Replacements in a minibinder against a DUF4240 protein

The target was a DUF4240 domain-containing protein from Bacteroidota.

Target sequence: MKWYAVRRLVRDRFGKRPDLNAILYLIGINELGMIKDSFEKEEKEDLMHIAICRLFSQDGYFEYQGRDDEGWPHYTTIKPFPKSNLKEQEELIKKRVVQYFEDERLIGE

Starting binder: MTEPEKLLAEILKILDNPKVSQQAKLHFLLLYAWLKTANRRNEASGGSSKEARELLDEAIIEVKKAILEVRAKALQN

In silico complex, binder last:
Amino acid sequence: MKWYAVRRLVRDRFGKRPDLNAILYLIGINELGMIKDSFEKEEKEDLMHIAICRLFSQDGYFEYQGRDDEGWPHYTTIKPFPKSNLKEQEELIKKRVVQYFEDERLIGE
Amino acid sequence: MTEPEKLLAEILKILDNPKVSQQAKLHFLLLYAWLKTANRRNEASGGSSKEARELLDEAIIEVKKAILEVRAKALQN
Repeated sequence: MKWYAVRRLVRDRFGKRPDLNAILYLIGINELGMIKDSFEKEEKEDLMHIAICRLFSQDGYFEYQGRDDEGWPHYTTIKPFPKSNLKEQEELIKKRVVQYFEDERLIGE
Repeated sequence: MTEPEKLLAEILKILDNPKVSQQAKLHFLLLYAWLKTANRRNEASGGSSKEARELLDEAIIEVKKAILEVRAKALQN
């Protein structure tokens, strides 16, 4: 399953096997594109928010609106999220993460 | 603070709570994104877009329901 390929890639590059929150944080950093040694707590939450918006923009839930003066990407909601249980939501997020890594050419398509 | 802003702050507290499960935190990340962007869209419309208001109202309802559920679990323990 390609999910384990994503986790293996992140482990191999960063030295430990990540949970899903860690992967979302890394996606947010990748979308921000800014090189920093560390992020403040509020910035880390904003990075995970950006990751969710990016992952679900391909399905039309969010639309990219550009970057602010500090370079942070912003999104707007287009349609309501589907109502689903926590397990289904986790699996959907994982599927979108795999798609992101494929689209970014970080793993094999 | 407006109601959506208060709810967003509540979600951030939940995300910071180590006793909340990973699955619940993922759910609140989705809700945070949904509520935050719906609130911005409604504000950008100046309150004149029925669609923007409906998206915001639905997000508010779902966030309130999720917060009550996590608090109810905390009381059981």

All structures and binding outcomes here were computer predictions, not measurements.

The first design replaced H with W at position 27, in the binder's second helix. Benchmarked against the starting binder, it ranked lower for predicted binding and was dropped. Neither version could be placed reliably on the target, so no contact explained the drop.

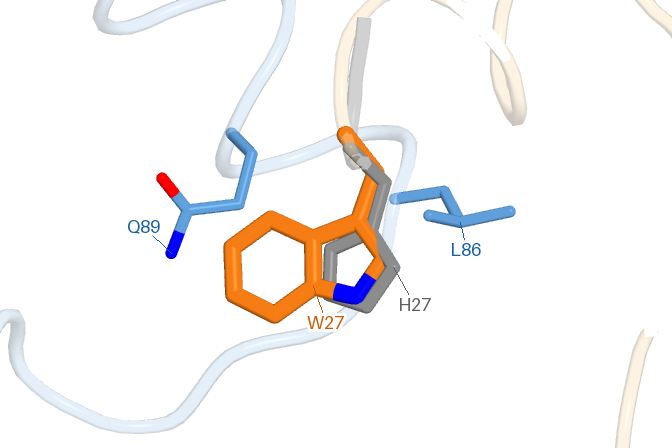
H to W at position 27 near target L86 and Q89, with the old side chain gray, the new one orange and target residues blue. Throughout, dashed lines are the polar contacts of just the one model drawn; the text counts only contacts that most of the models share.

The next design combined D to E at position 16 in the first helix, Q to E at 22 in the second, and E to Q at 51 and L to V at 55 in the third. Predicted affinity stood below that of the starting binder. With the docking still uncertain, I couldn't blame any one replacement.

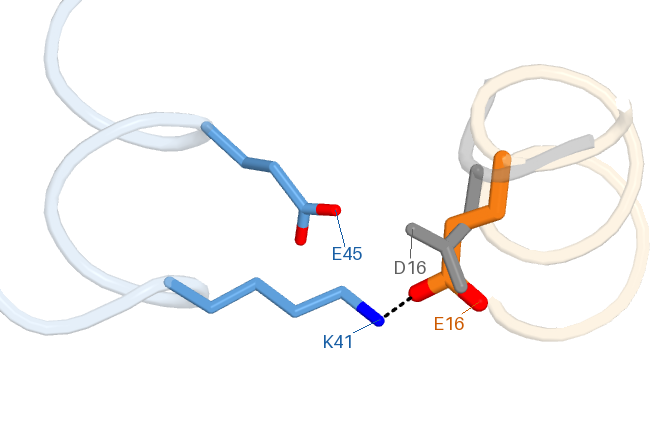
D to E at position 16, with target K41 and E45.

Then came L to E at position 30 and R to Q at 40 in the second helix, with E to S at 58 in the third. I'd call that set a loser for predicted binding against the start. It traded a hydrophobic side chain for an acid and removed two other charges, but no trustworthy complex showed which mattered.

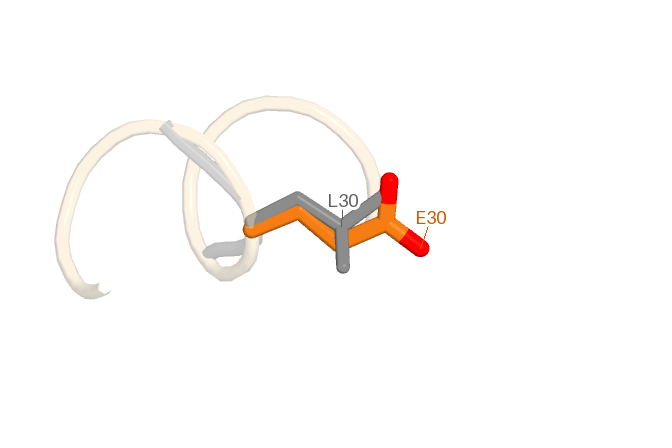
L to E at position 30, with the binders superimposed and no target residue close enough to draw.

Another design carried L to F at position 26, K to D at 36, E to K at 58 and E to L at 62. It was expected to bind less avidly than the start. The set reversed a charge on each of the second and third helices, though the binding mode remained too uncertain to suggest a cause.

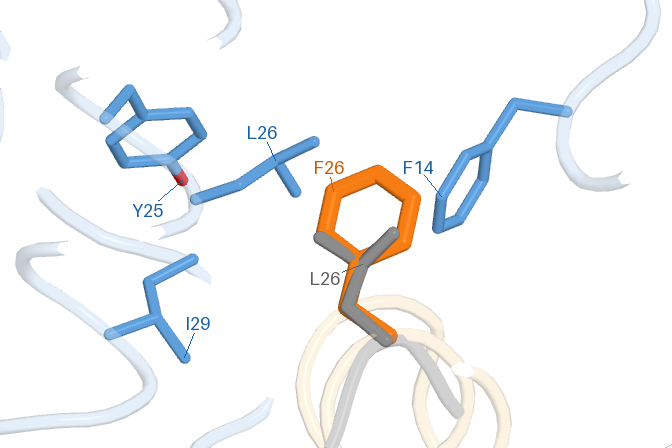
L to F at position 26, binders superimposed, with target F14, Y25, L26 and I29.

Next were L to Y at position 30, R to W at 41 and E to M at 58. Benchmarked against the start, this variant ranked lower for predicted binding. Two extra aromatics on the second helix did not settle the binder into a definite site, so there were no contacts to interpret.

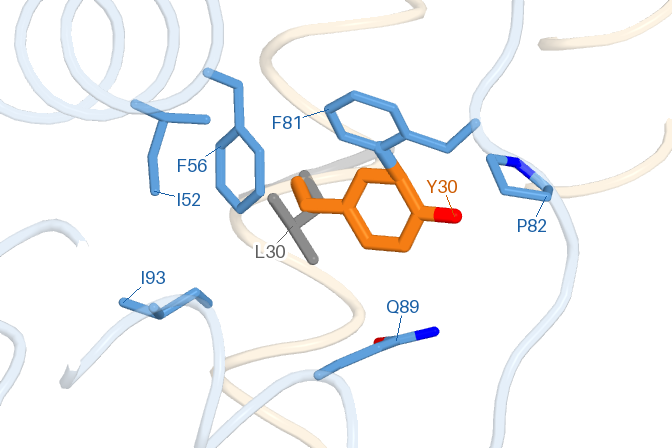
L to Y at position 30, with target I52, F56, F81 and I93.

Q to E at position 22 was then tried alone. Predicted affinity stood about level with that of the start, which remained the best design so far. Exchanging an amide for a similarly sized acid left the docking unresolved.

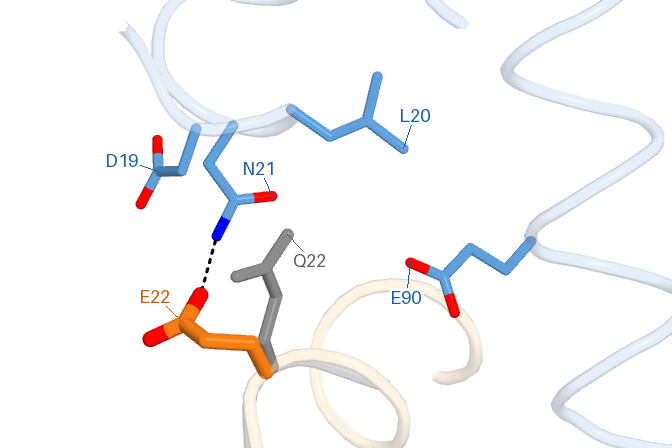
Q to E at position 22, with target D19, L20, N21 and E90.

The following design had L to Y at position 29, in the second helix. I'd call it a winner for predicted binding over the start, and it was carried forward. The binder now had a credible position on the target, with Y29 resting against target M48, a helix residue. Aromatic rings pair well with methionine's polarizable sulfur, so tyrosine may have supplied an anchor that leucine could not.

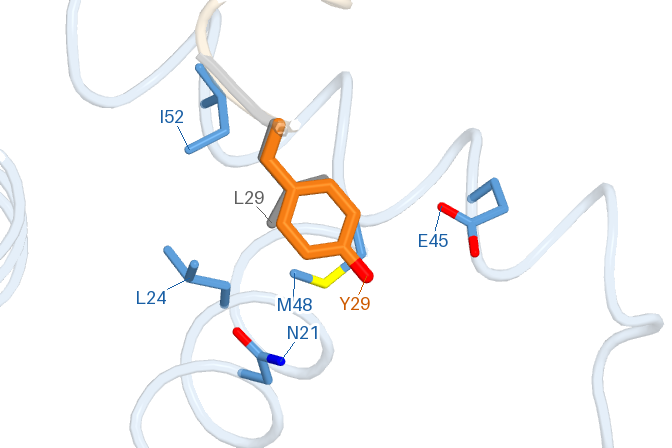
L to Y at position 29, with target L24, E45, M48 and I52.

On that background came D to H at position 16, L to G at 26, Y to L at 29 and L to N at 30. This binder was expected to bind far less avidly than the best design so far. Beforehand, binder D16 had formed a salt bridge with target K41, binder L26 had leaned on target L20, E90 and I93, and binder L30 had nestled among target I52, F56, F81, Q89 and I93. Afterward, no dependable placement remained. Stripping two leucines from a largely hydrophobic surface while undoing the tyrosine was a plausible cause, though the effects couldn't be separated.

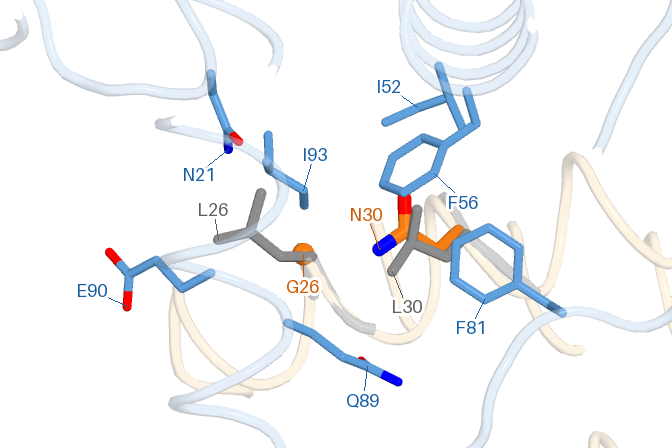
L to N at position 30 and L to G at 26, overlaid on the earlier complex, with target I52, F56, F81, E90 and I93.

The next design made D to E at position 16, Q to H at 23 and L to H at 55. Benchmarked against the best design so far, it ranked lower for predicted binding. Binder Q23 had touched target L86 and hydrogen bonded to target E90, while binder L55 had lain against target T77, K79 and P80. Histidine may have fitted these sites poorly, but the variant's docking was too doubtful to tell.

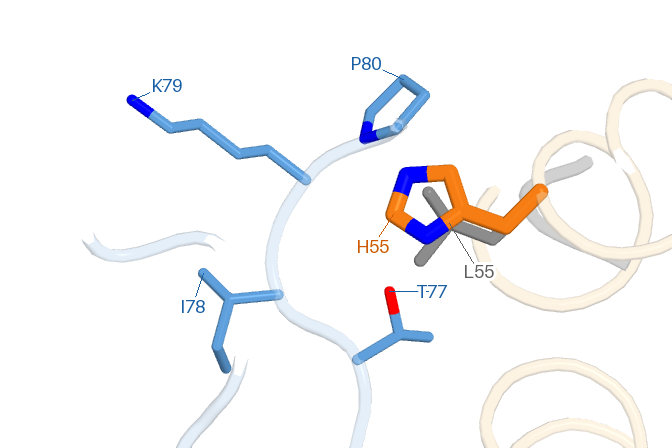
L to H at position 55, with target T77, I78, K79 and P80.

Then came A to T at position 24, K to E at 65 and L to A at 68. Predicted affinity stood above that of the best design so far, and all three were kept. Binder residue 24 only grazed target L86 before and after. In the third helix, E65 newly brushed target K83, residue 68 still made no lasting contact, and L55 gained packing against target I78. Replacing a positive charge with a negative one near a lysine might have helped, but the contacts explained little.

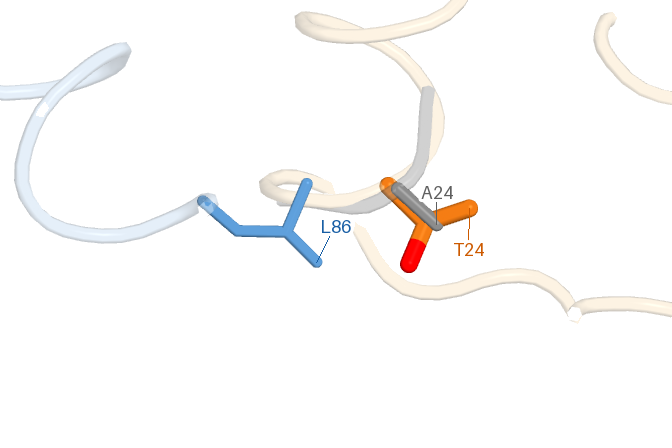
A to T at position 24, with target L86.

Another design changed the second helix with Q to K at position 22, H to K at 27, L to K at 30 and T to E at 37. I'd call it a heavy loser for predicted binding against the best design so far. The binder sat differently on the target. Its residue 27 lost target L86 and Q89, and its residue 30 left the hydrophobic patch to hydrogen bond with the backbone of target K36 and D37. Binder residue 22 moved from target N21 to F14 and G15, and binder residue 37 gave up target F62, T76 and T77, forming a salt bridge with target R67. The cost of burying new charges probably disfavored the old arrangement.

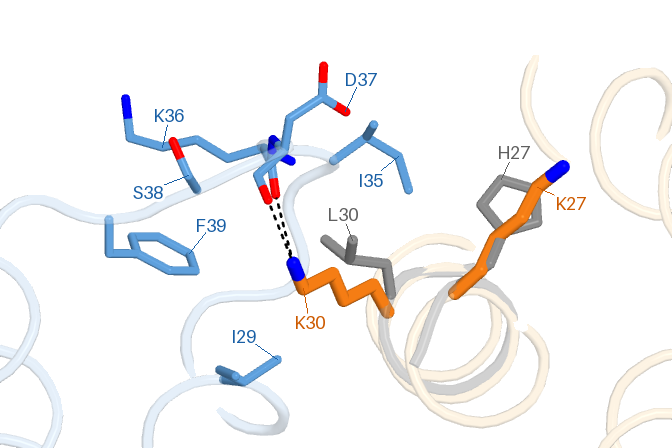
L to K at position 30 and H to K at 27, binders superimposed, with target I35, K36, D37 and F39.

Next was Y to R at position 32, also in the second helix. This binder was expected to bind far more avidly than the best design so far, and took its place. The tyrosine had merely skimmed target H49, whereas arginine hydrogen bonded to the backbone of target E45 and formed a salt bridge with target D46. Binder L12 also came to rest against target E45. A long, positive hydrogen bond donor seemed well matched to this acidic stretch of helix.

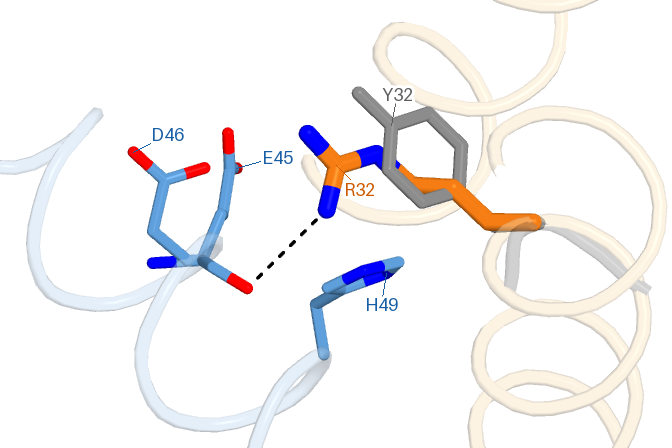
Y to R at position 32, with target E45, D46 and H49.

The following design combined H to R at position 27, L to I at 30, E to Q at 62 and A to S at 66. Benchmarked against the best design so far, it ranked higher for predicted binding, and all four were kept. Binder R27 retained target L86 and Q89 and added a hydrogen bond to the backbone of target S84. Binder I30 reached target I52 and I93, which leucine had no longer contacted in the preceding best design. Binder Q62 exchanged a salt bridge with target K83 for packing there and a hydrogen bond to the backbone of target F81, while S66 made no persistent contact.

Together these gains apparently outweighed further losses: binder R32's salt bridge to target D46, binder R40's hydrogen bond to target H74, and binder E58's contact with target P80.

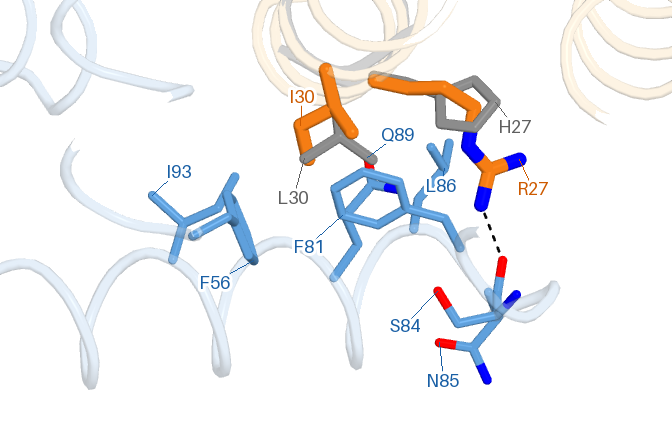
L to I at position 30 and H to R at 27, with target F56, F81, S84, L86, Q89 and I93.

Q to N at position 22 followed. Predicted affinity stood roughly level with that of the best design so far, so glutamine stayed. It had only brushed target D19, L20 and N21, while the shorter asparagine hydrogen bonded to D19, and binder R32 regained its salt bridge to target D46. Such polar contacts may barely repay the cost of shedding water.

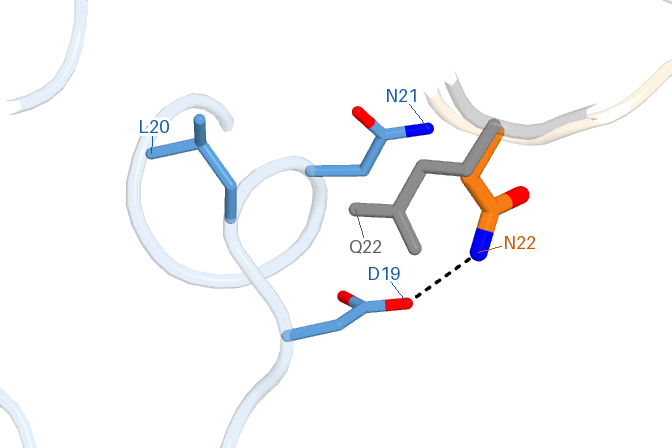
Q to N at position 22, with target D19, L20 and N21.

Then came Y to N at position 29, W to Y at 34 and Q to E at 62. I'd call this set a loser by a wide margin for predicted binding against the best design so far. Binder N29 still touched target M48 but lost I52. Binder Y34 kept target P80 and F81 and added F62, and binder E62 traded its hydrogen bond to the target backbone for a salt bridge with target K83. Elsewhere, binder Q22 gained a hydrogen bond to target N21, while binder L26 and R27 lost packing against target L20 and Q89, respectively. I suspected the missing ring at 29, although this design did not isolate it.

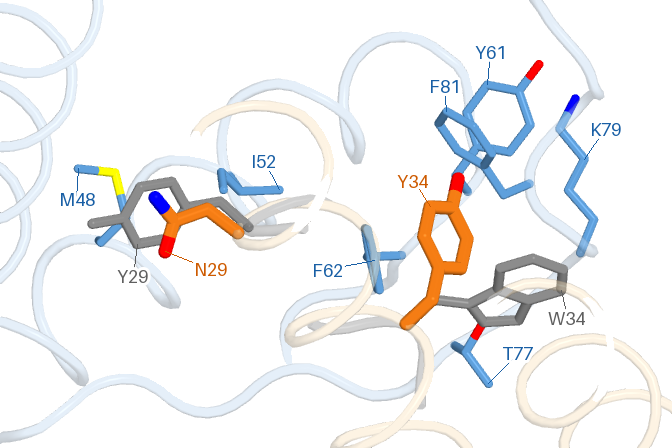
W to Y at position 34 and Y to N at 29, with target M48, I52, F62 and F81.

Another design made D to Q at position 16. It was expected to bind about as avidly as the best design so far and was not kept. Aspartate had paired with target K41 but also sat near the like-charged target E45, whereas glutamine hardly reached K41. Losing an attraction and a repulsion together may have cancelled out.

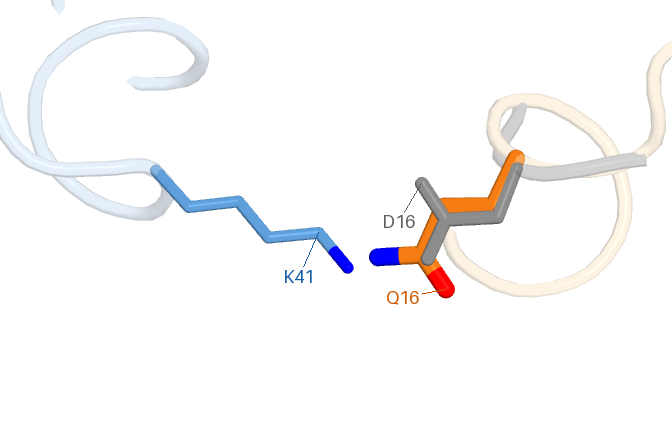
D to Q at position 16, with target K41.

The best design overall carried T24, R27, Y29, I30, R32, Q62, E65, S66 and A68. Its predicted binding was far better than the start's, and its interface was modelled with confidence.

Final binder: MTEPEKLLAEILKILDNPKVSQQTKLRFYILRAWLKTANRRNEASGGSSKEARELLDEAIIQVKESIAEVRAKALQN

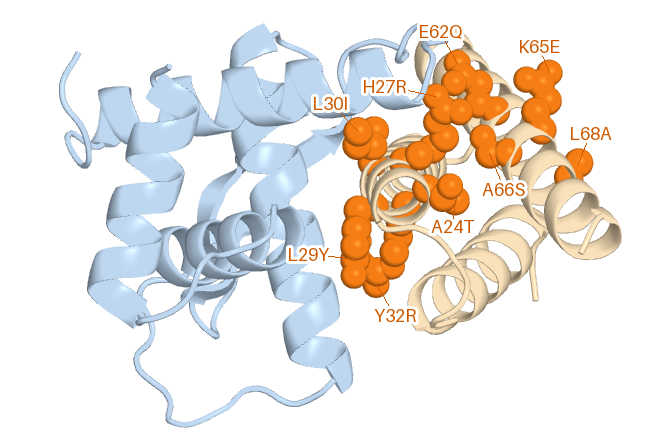
The final complex, with the target pale blue, the binder pale orange and side chains that differ from the start as orange spheres.

The predictions favored a binder whose second helix supplied a hydrophobic center: tyrosine at 29 against target M48 and I52, and isoleucine or leucine at 30 against target F56 and F81, flanked by binder L26, A33, W34 and T37. Around it they favored hydrogen bond donors that reached the target backbone, most clearly arginine at 32 beside target E45 and D46, with binder R27 and Q62 supported only as part of a group. Binder Q23, K36 and E65 met target E90, D46 and K83, respectively, and binder L55 covered target T77 to P80. Binder positions 16 and 22 tolerated the polar replacements tried alone. The things to avoid, all inferred from combined replacements, were losing the ring at 29, putting polar or charged side chains at 30, and trading hydrophobic packing for extra salt bridges.